# Editing a minibinder against a YgjP-like metallopeptidase domain

The target is a YgjP-like metallopeptidase domain-containing protein from Acholeplasma.

Target sequence: MIEQYTKNNQTIQYKIVFKTIKHVYFRKKDDYFLISANRRMNKKQVLSILDSHFHKLVSFQTKKRRQTTEKFQLWGTKLSEAEFFDGLENTQKNYEKILIDKTVSQIEIFESQLINDLSKLNLTLKSTKVKLLKSKFGSCQIVRKEITINAFLAKLDPIYLYYVLLHEYCHLIEANHSSAFYKLLDVLMETHKVVQKDLRKYVITF

Starting binder: MRFRNYDLDEFFDEGNEDALQDFEREFDRRYRLNRSTVRSRRDFEALFREFLEDFFPFALDFDDDDRFDFYFMAEYFWRRLR

This is the structural model for those sequences.
Amino acid sequence: MIEQYTKNNQTIQYKIVFKTIKHVYFRKKDDYFLISANRRMNKKQVLSILDSHFHKLVSFQTKKRRQTTEKFQLWGTKLSEAEFFDGLENTQKNYEKILIDKTVSQIEIFESQLINDLSKLNLTLKSTKVKLLKSKFGSCQIVRKEITINAFLAKLDPIYLYYVLLHEYCHLIEANHSSAFYKLLDVLMETHKVVQKDLRKYVITF
Amino acid sequence: MRFRNYDLDEFFDEGNEDALQDFEREFDRRYRLNRSTVRSRRDFEALFREFLEDFFPFALDFDDDDRFDFYFMAEYFWRRLR
Repeated sequence: MIEQYTKNNQTIQYKIVFKTIKHVYFRKKDDYFLISANRRMNKKQVLSILDSHFHKLVSFQTKKRRQTTEKFQLWGTKLSEAEFFDGLENTQKNYEKILIDKTVSQIEIFESQLINDLSKLNLTLKSTKVKLLKSKFGSCQIVRKEITINAFLAKLDPIYLYYVLLHEYCHLIEANHSSAFYKLLDVLMETHKVVQKDLRKYVITF
Repeated sequence: MRFRNYDLDEFFDEGNEDALQDFEREFDRRYRLNRSTVRSRRDFEALFREFLEDFFPFALDFDDDDRFDFYFMAEYFWRRLR
């Protein structure tokens, strides 16, 4: 299943999966490259593409892994099941409620700081919803001026929740991730580039 | 515009054909609408980057590390268009 390709005394590990798609895609996994390839191609054709990009693939072998979190984790700290549920039964419903409630409470703790920082851009507090989201840390509905925050952020250091809040508020001014958008973030949080780079490595899991 | 909200692990999952099919369909539409402005590899890369940001509209920014995941797609699309 996972195979090796060796060239110039360098080796990469790979796995080919054929799909009903038009192109070929390479994804770095922890120990191998996953190659999703057009079902009409054969292995020889896929390896030809791999070979033509071999040096690029080798250069990415040392790319840092994406980070995971513990199931029972709050604010960057692993907890036991008993500590996390704190007297509640371990059910999916209670698990989700705990993450949502912790996120809401932390946003309330941030409220004065958020008001102060947003005033630098002439923004005021807006309606905020907290949900479990599969694929994003937050969103901004620009027309309704409504901010959504992923309850996953309760598992990480509070700085990531604060960063996502500021990020989504900036979308009320700049819808796209233009240079103007990043200049807004420069005003609100000097360290936003480092924080974002660290945050994006986390896999969203519940 | 119609969006599917994938994370990158879900997007590239072995068993998930729909995510890549959706991506390819939506990019073909974007390219058709903008083909007259794409005269160079640089123009194409700008269009492709803008598309990635729109396709994943509620995710945080892509950075240089994320570009690896789409590197070969950009190459393959560009070669096909020539």

All structures and outcomes here came from computation, and none was measured experimentally.

## Trial 1: L8M + D69E

When we examined L8M + D69E, predicted binding was about level with the parent, the starting design, which we kept. In the binder's first helix, methionine grazed target R27 just as leucine had. In its fourth, the longer E69 preserved the salt bridge to R27 and also reached target R65 and the K28 backbone, without evident benefit.

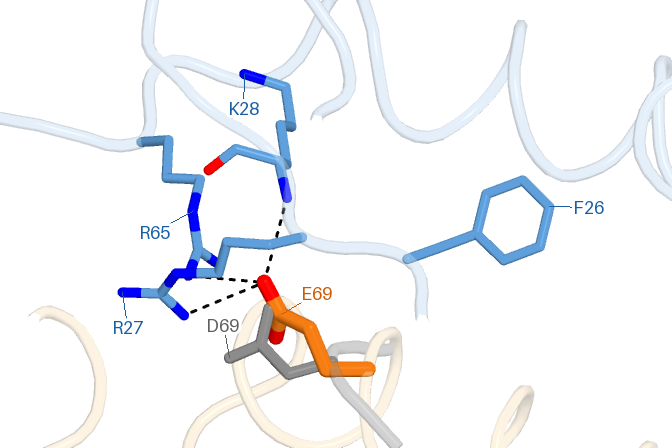
D69E beside target R27, K28 and R65, with the old side chain gray, the new one orange and target residues blue. These views use one predicted model apiece and draw its polar contacts as dashes; a bond that most other predictions lack is treated as absent in the text.

## Trial 2: E14Q + F72I

E14Q + F72I was predicted to bind more loosely than the parent and gave no reliable pose. Binder loop residue E14 had paired with target K15, while F72, on the fourth helix, had packed against target F26, H53 and L57. Losing either the charge or the broad aromatic ring could have been responsible.

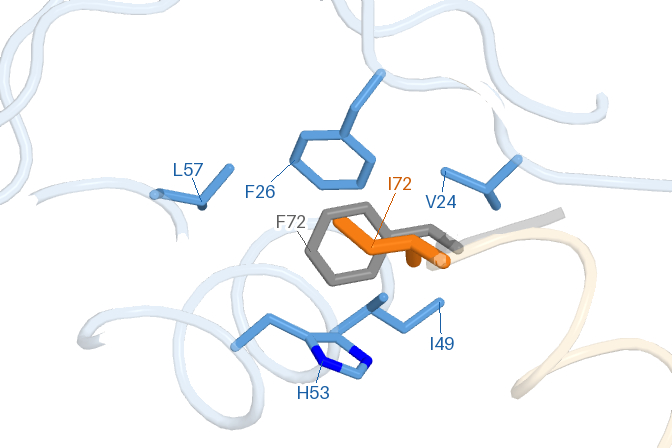
F72I with target F26, H53 and L57.

## Trial 3: L20P + Y76D

Predicted affinity fell with L20P + Y76D, and the binder could not be placed confidently. Its L20 had rested against target I21 and Y25, and its Y76 against target H23. Proline lacks the amide hydrogen a helix needs and may have distorted the second helix, although the aspartate could also have contributed.

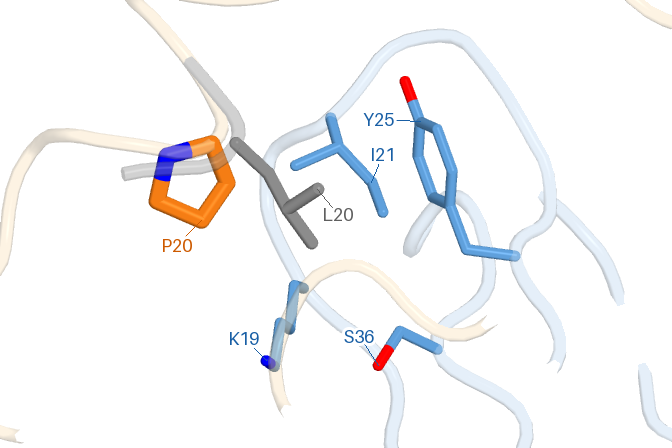
L20P, overlaid on the parent's pose, near target I21 and Y25.

## Trial 4: E17D + F58D + R79K

With E17D + F58D + R79K, the modelled interaction was reinforced, and this variant became the parent. Binder D17, in the second helix, still met target K19 and hydrogen-bonded to the T20 backbone, but lost the salt bridge to R39. Loop residue D58 now brushed target H177 and Y182, and position 79 remained free of lasting contact. These contacts did not explain the gain.

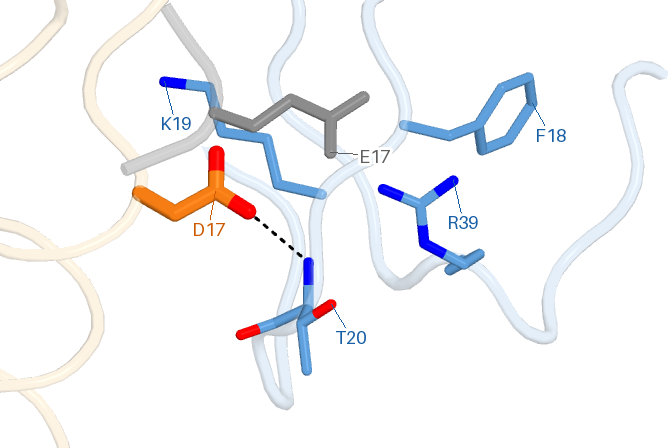
E17D with target K19, T20 and R39.

## Trial 5: D17E + F62M

D17E + F62M decreased the binder's predicted affinity and left its pose uncertain. Position 17 regained its original glutamate, while a binder loop lost a phenylalanine that had only skimmed target R200. This fitted a preference for the shorter acid, but the methionine could equally have been the cause.

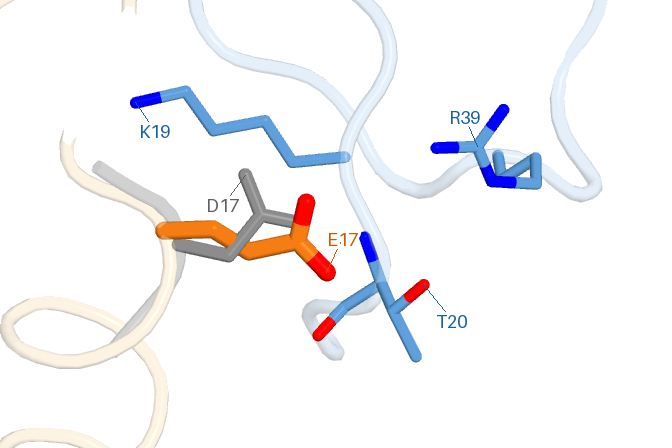
D17E, overlaid on the parent's pose, near target K19, T20 and R39.

## Trial 6: L8R + F62M

For L8R + F62M, the result was a large loss of predicted binding, with no dependable pose. Binder L8 had lain at the edge of target R27, where another arginine might be repelled. F62M had now appeared in two variants predicted to be weaker, though never alone.

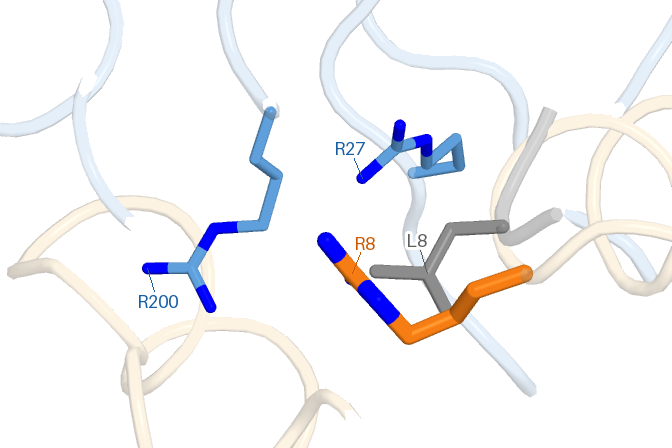
L8R, overlaid on the parent's pose, with target R27 and R200.

## Trial 7: M73L

M73L was expected to bind far more loosely than the parent. Binder M73 had packed from the fourth helix against target Y25, and with leucine no convincing pose emerged. Both residues are hydrophobic, so shape likely mattered: methionine's flexible, unbranched chain can settle against a ring where leucine may not fit.

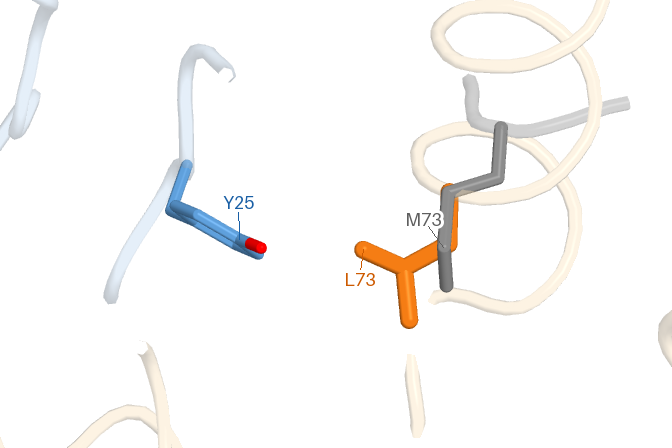
M73L beside target Y25.

## Trial 8: Q21M + D63R

Predicted affinity went down for Q21M + D63R, whose placement was unresolved. Binder Q21 had hydrogen-bonded to the target T20 backbone, a role methionine suits poorly. Binder loop residue D63 had been just within reach of target K197 and R200, so reversing its charge was another plausible cost.

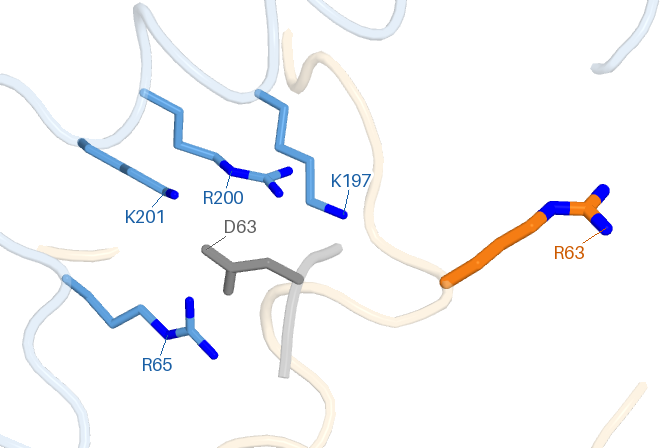
D63R, overlaid on the parent's pose, near target K197 and R200.

## Trial 9: D64E + Y76L

D64E + Y76L left the modelled interaction essentially undisturbed, and we retained the parent. Both edits lay in the binder's fourth helix. E64 lost the aspartate's salt bridge to target K63, while L76 traded packing on target H23 for glancing contact with V24, I49 and H53. Neither original contact appeared indispensable.

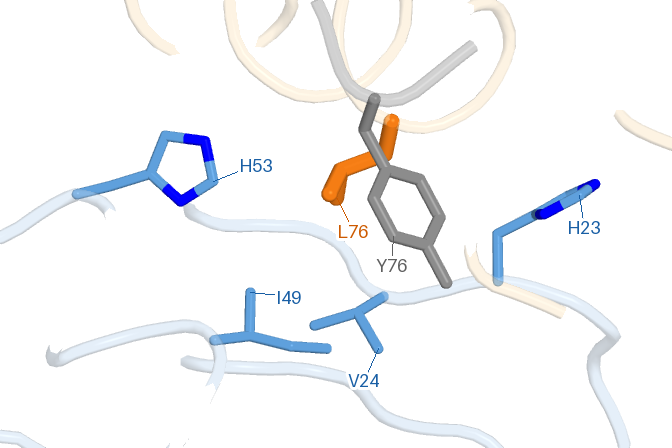
Y76L with target H23, V24, I49 and H53.

## Trial 10: Y76E

Y76E increased the binder's predicted affinity and was carried forward. Where tyrosine had leaned on target H23, glutamate hydrogen-bonded to target H53. The pose shifted, and binder R80 took up packing on H23 while bonding to the target K22 backbone. The gain plausibly came from both the new polar partnership and this reseating.

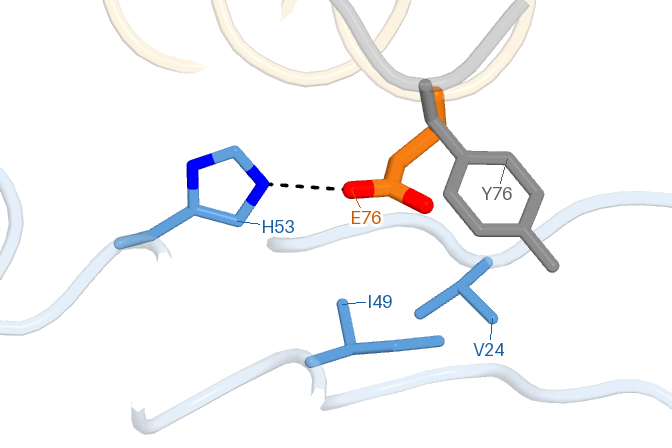
Y76E with target V24, I49 and H53.

## Trial 11: D13L + F68M + Y71E

D13L + F68M + Y71E brought a large loss of predicted binding. Binder L13 kept its backbone hydrogen bond to target K19. On the fourth helix, however, F68 had spanned target F26, R27, K28, F33, L57 and F60, and methionine retained only F60. Binder E71 also gave up the tyrosine's packing on target K56.

In the shifted pose, binder E75 paired with K56, and binder D65 met F60 as F72 left it. These contacts apparently could not replace the aromatic packing.

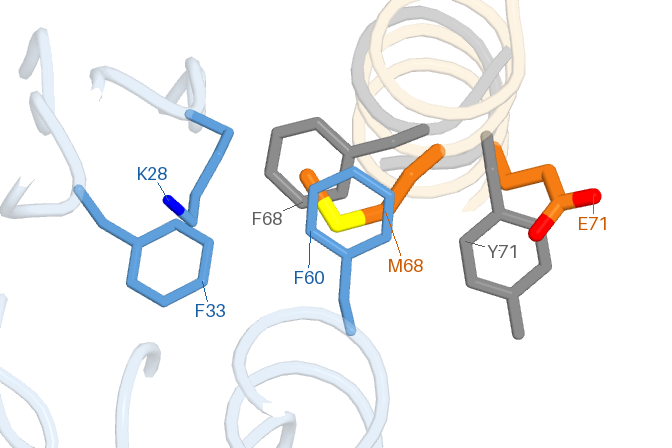
F68M + Y71E with target K28, F33 and F60.

## Trial 12: R4L + E10Y + E24Y

R4L + E10Y + E24Y was predicted to be much looser than the parent and yielded no trustworthy pose. Binder R4 and E10 had made no persistent target contact. E24, on the second helix, had hydrogen-bonded to target Y25 and the backbone of K22 and H23. A bulky tyrosine could hardly reproduce that carboxylate network, making it the likeliest cause.

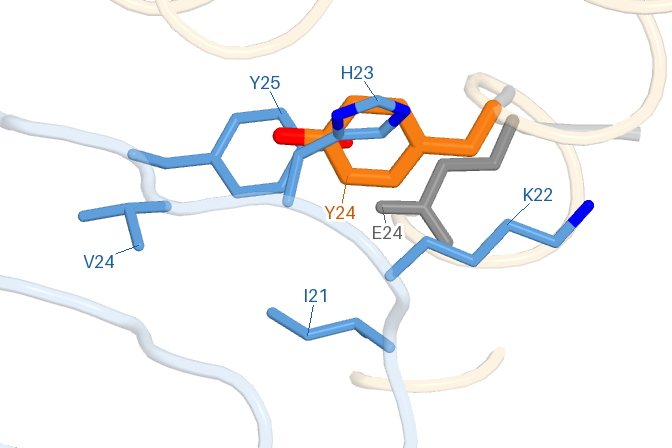
E24Y, overlaid on the parent's pose, beside target K22, H23 and Y25.

## Trial 13: D17Y

Predicted affinity dropped with D17Y. Tyrosine still packed against target K19 but lost the hydrogen bond to the T20 backbone, which both aspartate and glutamate had made. The pose moved, and binder R80 lost its bond to target K22. This site seemed to prefer a compact polar group to a ring.

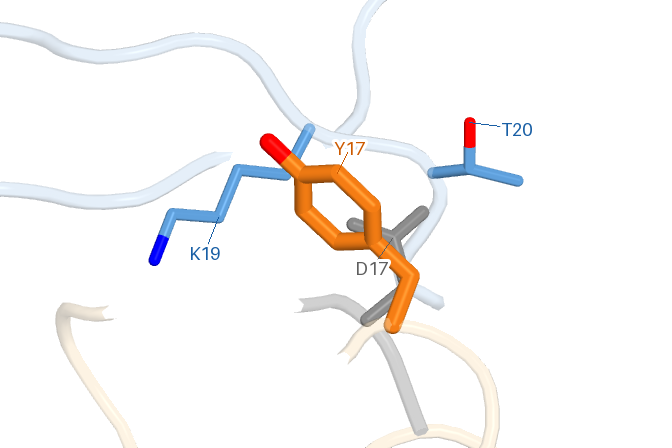
D17Y with target K19 and T20.

## Trial 14: F23L + D58L

F23L + D58L undermined the modelled interaction. Position 23, in the binder's second helix, remained marginal to target Y25. Loop position 58, previously without a lasting partner, packed against target C140, I142 and H171 in a shifted pose. Added hydrophobic contact was thus no guarantee of improvement, and the contacts left the loss unexplained.

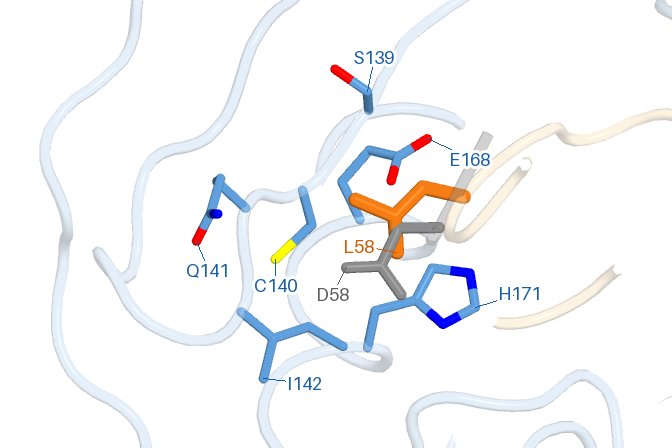
D58L with target C140, I142 and H171.

## Trial 15: L20I + D69V

L20I + D69V greatly increased the binder's predicted affinity, and this variant became the parent. I20 kept the leucine's packing on target I21 and Y25. V69 surrendered the salt bridge to target R27 and only grazed F26. As the pose shifted, binder L8 gained a backbone hydrogen bond to R27 and binder F11 packed against Y25. Better seating of the first helix on this target strand may explain the gain, though neither edit was tested alone.

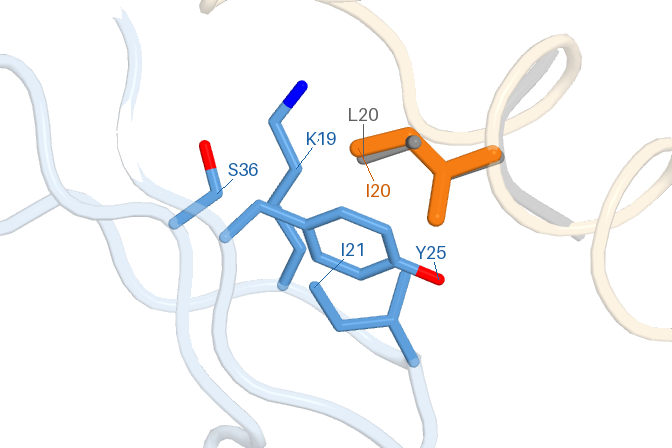
L20I with target I21 and Y25.

## Trial 16: N5D + G15Q + D61V

N5D + G15Q + D61V showed a loss of predicted binding relative to the parent. All lay in binder loops. Positions 5 and 15 had no stable target partner before or after, and valine lost D61's faint contact with target H167. The contacts explained little; replacing glycine may have strained its loop.

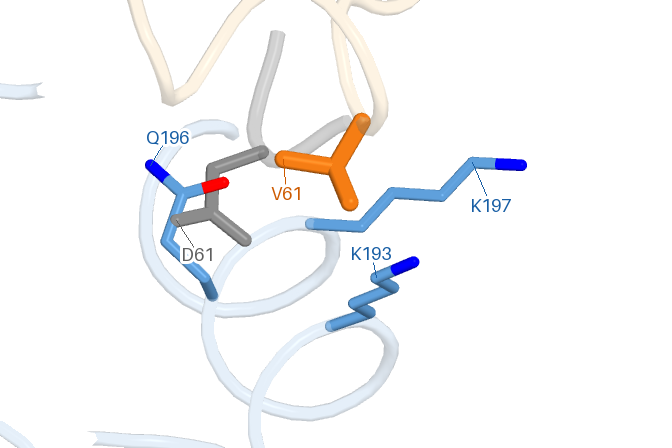
D61V near target K193, Q196 and K197.

## What this target wants

The best design came from trial 15. It carried E17D, L20I, F58D, D69V, Y76E and R79K, and was predicted to bind far better than the start.

Final binder: MRFRNYDLDEFFDEGNDDAIQDFEREFDRRYRLNRSTVRSRRDFEALFREFLEDFFPDALDFDDDDRFVFYFMAEEFWKRLR

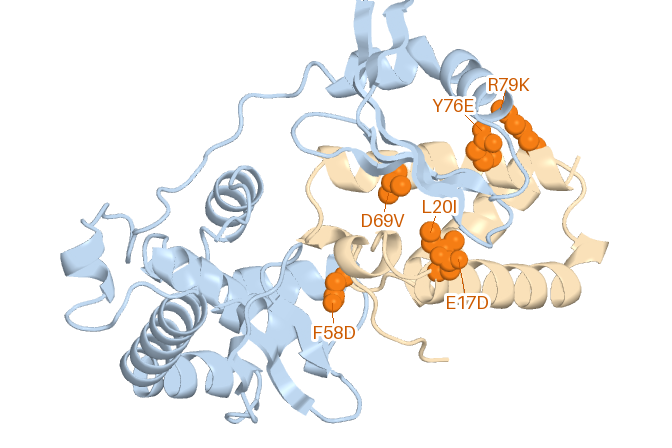
The final complex, with the target pale blue, the binder pale orange and side chains changed from the start as orange spheres.

The predictions favored hydrophobic cover for target Y25, supplied by binder F11, F12, I20, F77 and M73, where leucine was a poor substitute. They also favored aromatic binder residues at 68, 71 and 72, lying across target F26 and F33 and the helix bearing H53, K56, L57 and F60.

Polar side chains suited the target loop from T20 to H23, which was held by binder D17, Q21, E24 and R80, and glutamate at binder position 76 suited target H53. Binder D9, E14 and D28 paired with target R27, K15 and K22, although the salt bridges from binder positions 17 and 69 were dispensable.

The predictions argued against leucine at binder position 73 and tyrosine at 17. Less certainly, since these edits came in combination, they discouraged removing the fourth helix's rings at 68, 71 and 72, replacing E24, putting proline in the second helix, or placing arginine beside the target's basic residues.